Interviewer: The target is PaREP6 from the TACK group: MERTVEELREYEEEAREIRKRRANWDFINSQSPRIRAALIYYIEKGDLRIAQKLSGLPLEDFREMLRRAGIPTTYF

The starting nanobody is: QLQLVESGGGLVQAGGSMRLSCAASGTITNYQLGWHRQAPGKQRELVAKIFLDKTDYDDSVKGRFTISRDNTKNTVYLQMNSLKVEDTAVYYCAARNVLRIGEEYWGQGTQVTVSS

Here is the predicted structure of the unmutated complex.
């Protein structure tokens, strides 16, 4: 079933709230400025590729940082 | 796979109250939960939804119905007060996975009949 723009916006808002609630902010705030900024970007935007590029880490290393930070990822 | 089972429906007099329950087979933390209803000859309509601590209601039930959830029991409730004949419908519990777009689960429904 095709999703409306409003439904997709709701999904994005809900996923962002879950990321914010589950994130370990002590861990995030203890990271280097570059890594911290990338994790915060992912929490806010949910864009894995852009956040990964901002981090400067290889993709699997960035995914591990998300896991350590408690940040769940959205599956499409 | 999440399974949803509704209970608590039945016959009630207008002005009365009824509480529906929806038991889920697993954790409901990452889900938007909702109650929908379908009256005879009508399309299924959203009645109430809940995500985290946020709720939303159809205008026809505001002030009369309350949706709530208990994550420790994986259960969603619909408290229906001041029931009207027009609330007569099959009520369905639905769960939408907010982390997996397109993943939705539905119960089989429970009949609510409001007599005058």
């Amino acid at each position: 079933m095709e999703r409306t723009v409003e439904e997709l916006r709701e999904y994005e808002e809900e996923a962002r709230e879950i990321r914010k609630r589950r994130a370990n902010w002590d861990f995030i705030n203890s990271q280097s400025p570059r890594i911290r900024a990338a994790l915060i970007y992912y929490i806010e935007k949910g864009d894995l590729r852009i956040a990964q590029k901002l981090s400067g880490l290889p993709l699997e290393d960035f995914r591990e940082m998300l896991r350590r930070a408690g940040i769940p990822t959205t599956y499409f | 796979q999440l399974q949803l089972v509704e209970s608590g429906g039945g016959l009630v007099q207008a002005g009365g109250s009824m509480r529906l329950s929806c038991a889920a087979s697993g954790t409901i933390t990452n889900y938007q939960l909702g109650w929908h209803r379908q009256a005879p000859g009508k399309q299924r309509e959203l009645v109430a939804k809940i995500f985290l601590d946020k709720t939303d209601y159809d205008d026809s039930v505001k002030g009369r119905f309350t949706i709530s959830r208990d994550n420790t029991k994986n259960t969603v409730y619909l408290q229906m007060n001041s029931l009207k004949v027009e609330d007569t419908a099959v009520y369905y519990c639905a769960a939408r996975n907010v982390l997996r777009i397109g993943e939705e689960y539905w119960g089989q429904g429970t009949q609510v009949t409001v007599s005058s």

Designer: Every structure and outcome here is a computed prediction, with no experiment to confirm it.

Interviewer: Numbering each chain sequentially, what does T29->D in the binder's CDR1 do?

Designer: It is predicted to bind more tightly and becomes the working design. T29 grazes target I18 and R22, while D29 grazes only R22. Binder L99 loses its packing against target I18, and binder E104 its salt bridge to target R3. These contacts don't explain the gain, though a negative charge near arginine may help.

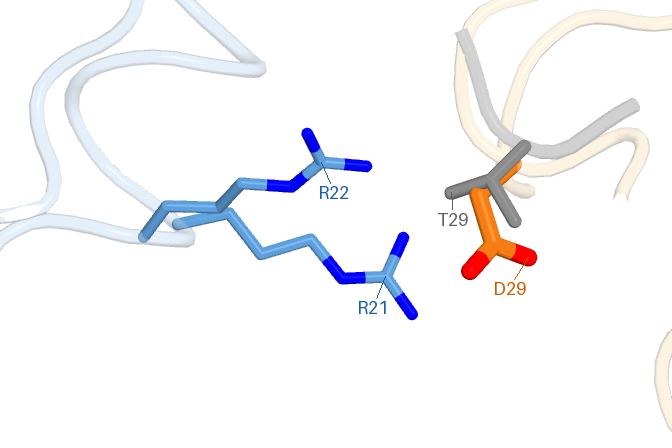
T29->D beside target R21 and R22, with the old side chain gray, the new one orange and target residues blue. Throughout, dashed lines are the polar contacts of just the one model drawn; the text counts only contacts that most of the models share.

Interviewer: What about N30->D + I101->P?

Designer: Predicted binding is weaker, so neither is kept. In CDR1, D30 turns a hydrogen bond with target R22 into a salt bridge. In CDR3, P101 still rests against target Y11, T74 and F76, but loses R3 and the backbone hydrogen bond to Y75. Proline has no backbone NH to donate, which may outweigh the new bridge.

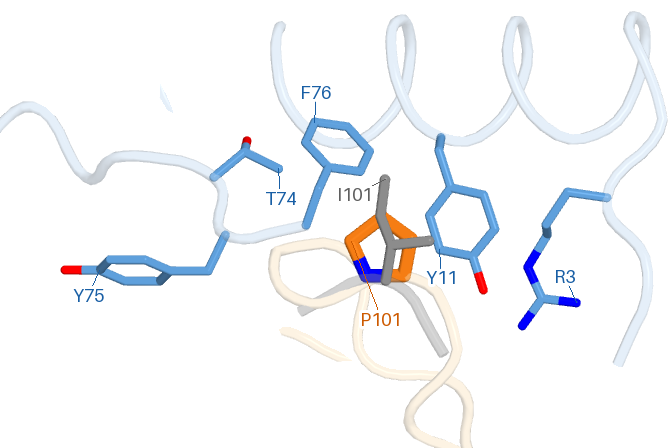
I101->P with target R3, Y11, T74, Y75 and F76.

Interviewer: And Q32->N in CDR1?

Designer: Modelled binding tightens, and the edit stays. Q32 only brushes target E10 and E14, whereas N32 hydrogen-bonds to E14. The shorter amide seems better placed to meet that helix.

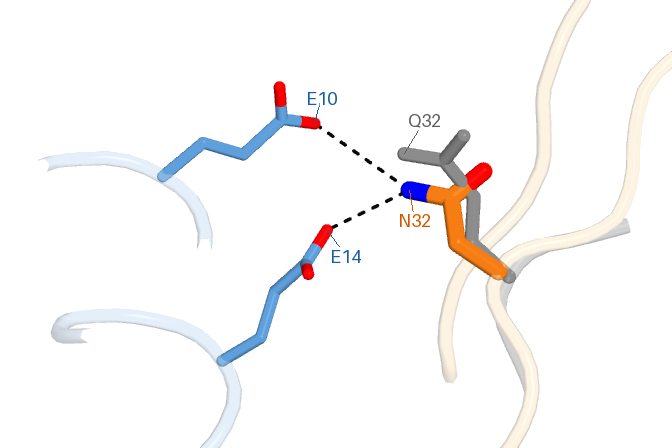
Q32->N with target E10 and E14.

Interviewer: How does D53->E + L99->F fare?

Designer: This design is expected to bind more tightly, and both edits carry forward. In CDR2, the longer E53 turns a faint contact with target R21 into a salt bridge, despite the like charge of target E17 nearby. In CDR3, F99 keeps leucine's contacts with target A15, P72 and the Y75 backbone, and adds I18 and T74. Binder F51 also gains packing against target E17, and binder V98 against A15. Either edit could be responsible.

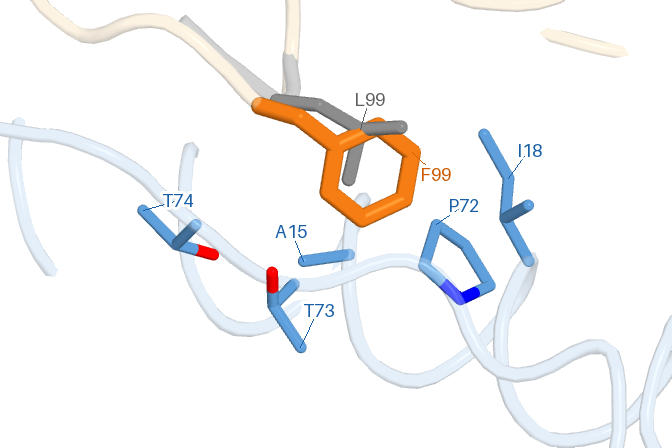
L99->F with target A15, I18, P72, T73 and T74.

Interviewer: What happens with R96->N + R100->S in CDR3?

Designer: Computed binding is far weaker, and the pair is dropped. R96 forms salt bridges with target E10 and E14 and lies against Y11, while R100 rests on target Y75. The variant cannot be placed reliably, but removing a positive charge beside those glutamates is a plausible cost.

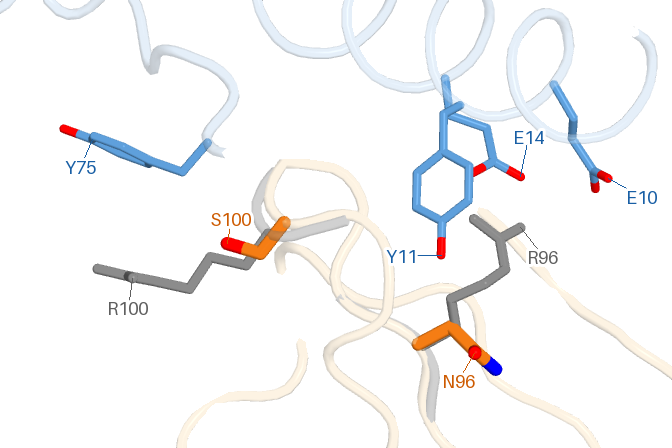
R96->N + R100->S laid onto the earlier design's pose, with target E10, Y11, E14 and Y75.

Interviewer: And I101->V + G102->L?

Designer: It is predicted to bind much more weakly, so the working design stands. The smaller V101 keeps target F76 and the Y75 backbone bond but loses R3, Y11 and T74. G102 skims target R3 and Y11, whereas L102 finds no lasting contact. Binder V98 gains target I18, but binder R96 loses its bridge to E10. Lost packing or a disturbed loop could explain it.

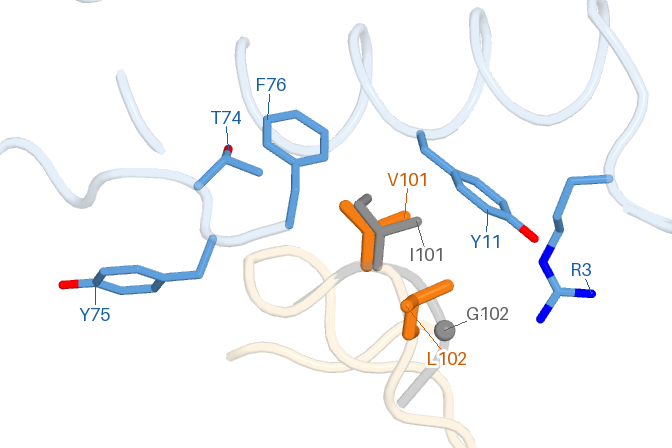
I101->V + G102->L with target R3, Y11, T74, Y75 and F76.

Interviewer: What comes of E53->H + R96->H?

Designer: Predicted binding weakens sharply, and both are discarded. No dependable pose emerges. Histidine is mostly neutral, so it probably cannot replace the salt bridges from E53 to target R21 or from R96 to target E10 and E14.

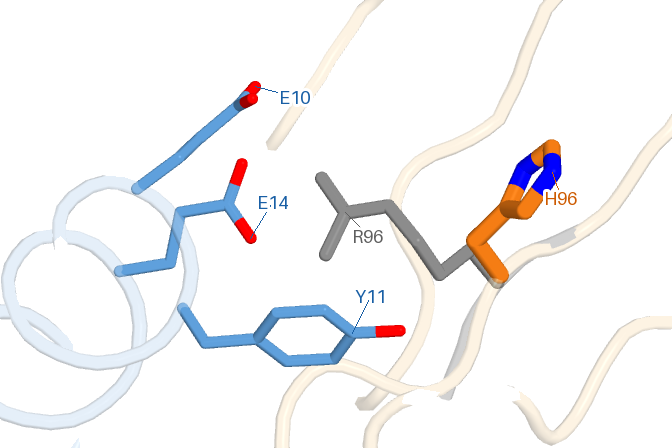
R96->H laid onto the earlier design's pose, with target E10, Y11 and E14.

Interviewer: What does K49->R in CDR2 do?

Designer: The design is modelled to bind far more weakly, so K49 stays. Both side chains form a salt bridge with target E10, leaving the loss unexplained by contacts. Keeping the charge is apparently not enough.

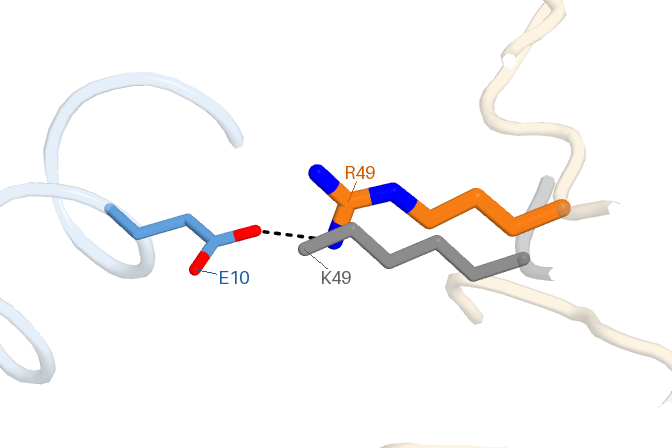
K49->R with target E10.

Interviewer: And N32->Y?

Designer: Much weaker binding is predicted, and N32 remains. Asparagine both nestles against target E14 and hydrogen-bonds to it. The tyrosine design has no trustworthy pose; its ring may be too large for that spot.

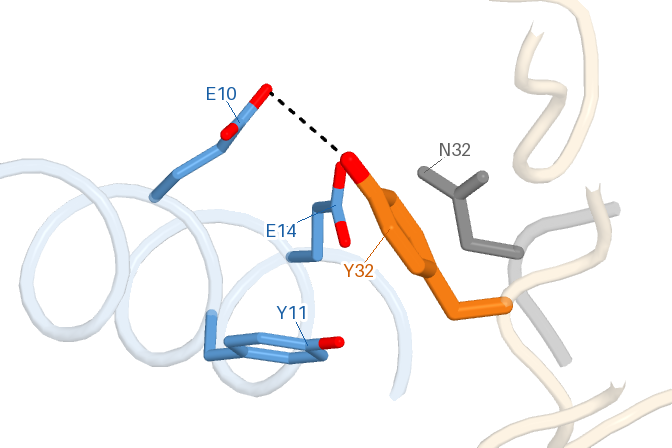
N32->Y with target E10, Y11 and E14.

Interviewer: How about V98->L in CDR3?

Designer: It is expected to bind far more weakly and is set aside. V98 sits against target E14 and A15, but L98 keeps only E14, and binder R96 loses its bridge to target E10. The longer side chain may shift the loop against the helix.

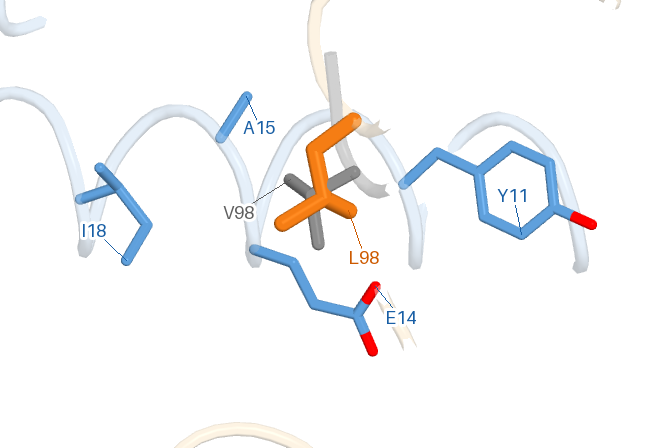
V98->L with target Y11, E14, A15 and I18.

Interviewer: What about R96->Y?

Designer: Computed binding is much weaker, so R96 is retained. The pose is uncertain, but tyrosine cannot supply arginine's salt bridges to target E10 and E14. This lone edit supports the inference that a long, positive side chain matters here.

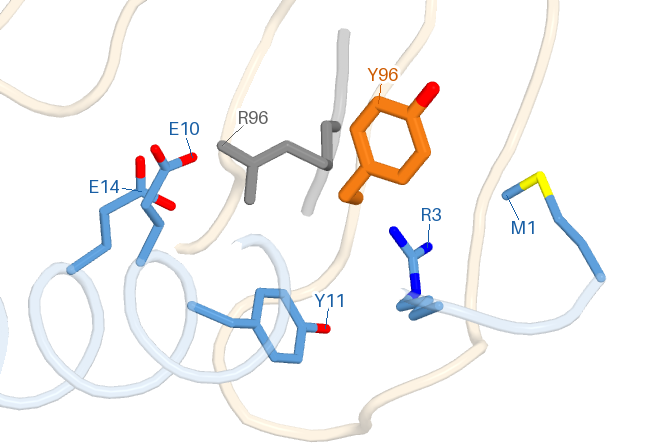
R96->Y with target M1, R3, E10, Y11 and E14.

Interviewer: And E53->D + N97->L?

Designer: The pair is predicted to bind far more weakly and is not adopted. E53 bridges to target R21, and CDR3's N97 lightly touches target Y11; the new contacts cannot be resolved. Earlier designs tolerate D53, which casts suspicion on L97 without isolating it.

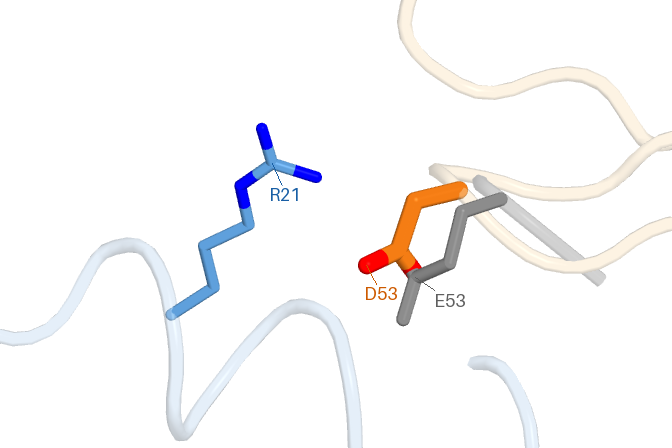
E53->D with target R21.

Interviewer: What follows from K54->I + I101->L?

Designer: Modelled binding is far weaker, leaving the working design unchanged. In CDR2, K54's salt bridge to target E17 disappears, and I54 has no stable partner. L101 keeps target Y11 and F76 but loses R3, T74 and the Y75 backbone bond, although binder V98 gains target I18. The losses at either position could matter.

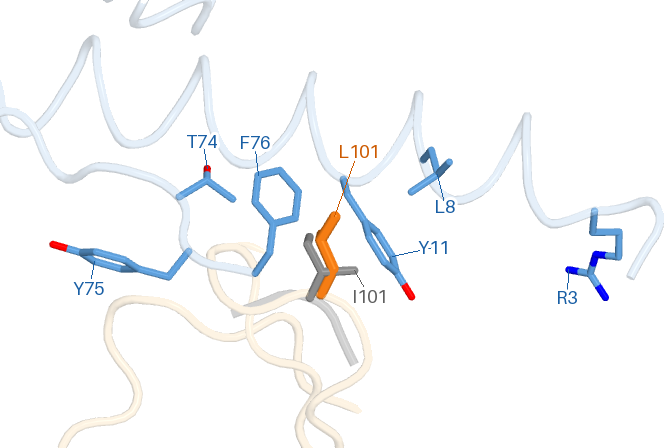
I101->L with target R3, L8, Y11, T74, Y75 and F76.

Interviewer: What about F99->Y?

Designer: Predicted binding weakens greatly, so F99 stays. Its ring lies between target A15 and I18 on the helix and P72 and T74 on the loop. The tyrosine design cannot be placed with confidence; its hydroxyl may fit poorly in this largely nonpolar space.

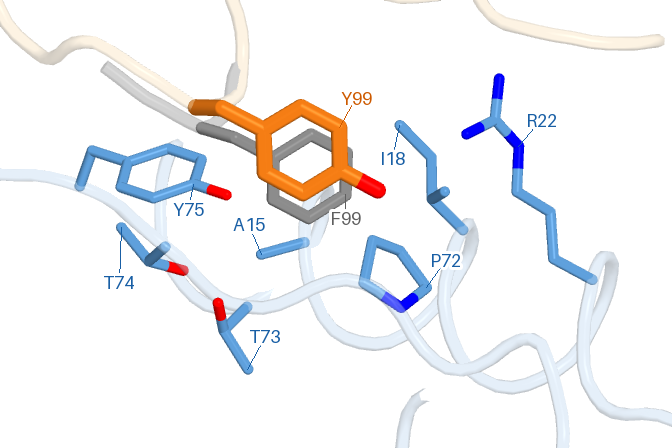
F99->Y with target A15, I18, R22, P72, T73, T74 and Y75.

Interviewer: And K54->F + F99->Y?

Designer: This too is expected to bind much more weakly, and neither is kept. There is no reliable pose, and F54 lacks lysine's charge for target E17. Since Y99 alone causes a large predicted loss, this says little about position 54.

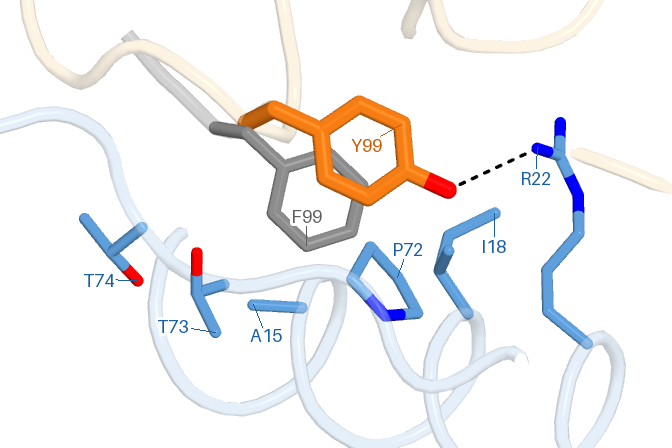
F99->Y with target A15, I18, R22, P72, T73 and T74.

Interviewer: How does I28->L + N30->D in CDR1 fare?

Designer: Tighter binding is predicted, and it becomes the working design. Neither I28 nor L28 makes persistent target contact. D30 replaces the hydrogen bond to target R22 with a salt bridge, and binder D29 gains a backbone hydrogen bond to R22. That pairing plausibly helps, though L28 may contribute by shaping the loop. It also suggests that proline was the liability in N30->D + I101->P.

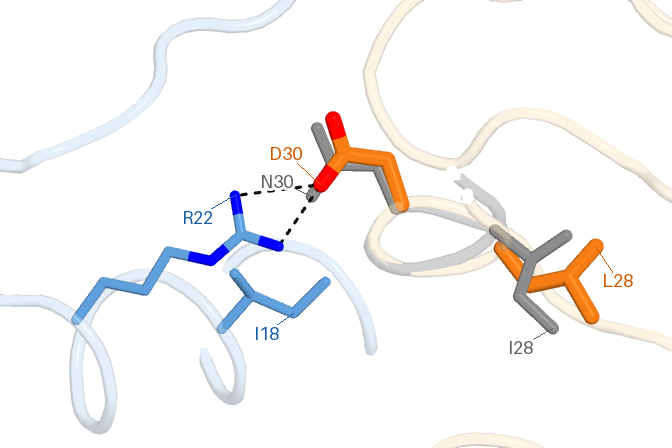
I28->L + N30->D with target I18 and R22.

Interviewer: Which design is best overall?

Designer: The one carrying I28->L + T29->D + N30->D + Q32->N + D53->E + L99->F. It is predicted to bind far more tightly than the start, with a confidently modelled interface.

Its sequence is: QLQLVESGGGLVQAGGSMRLSCAASGTLDDYNLGWHRQAPGKQRELVAKIFLEKTDYDDSVKGRFTISRDNTKNTVYLQMNSLKVEDTAVYYCAARNVFRIGEEYWGQGTQVTVSS

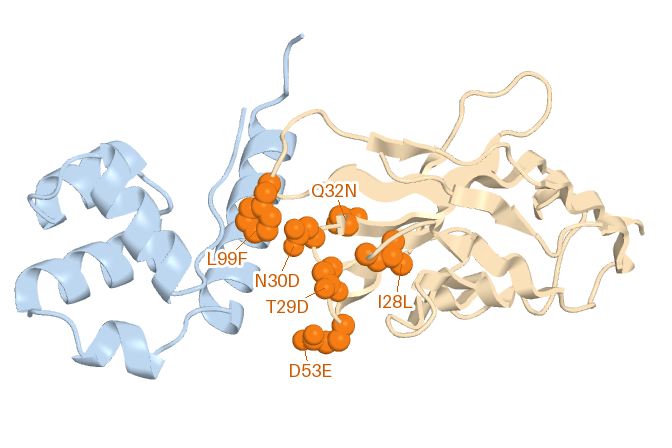
The whole final complex, with the target pale blue, the binder pale orange and side chains that differ from the start as orange spheres.

Interviewer: What does this target want from a binder?

Designer: The predictions favor matching the charges along its helix. Target E10 and E14 suit binder R96, with K49 also bridging to E10 and the short amide of N32 bonding to E14. Further along, target R21 and R22 suit acidic binder residues: E53 for R21, and D30 with neighbouring D29 for R22. Binder F51, L52 and a compact V98 supply nonpolar packing along the helix.

At the target's terminal loop, they favor phenylalanine at binder position 99 and isoleucine at 101, each packing between helix and loop and pairing its backbone with target Y75.

They disfavor replacing binder R96, putting tyrosine at 32 or 99, and even the conservative K49->R and V98->L. Replacing I101 also looks risky, although that evidence comes only from paired edits.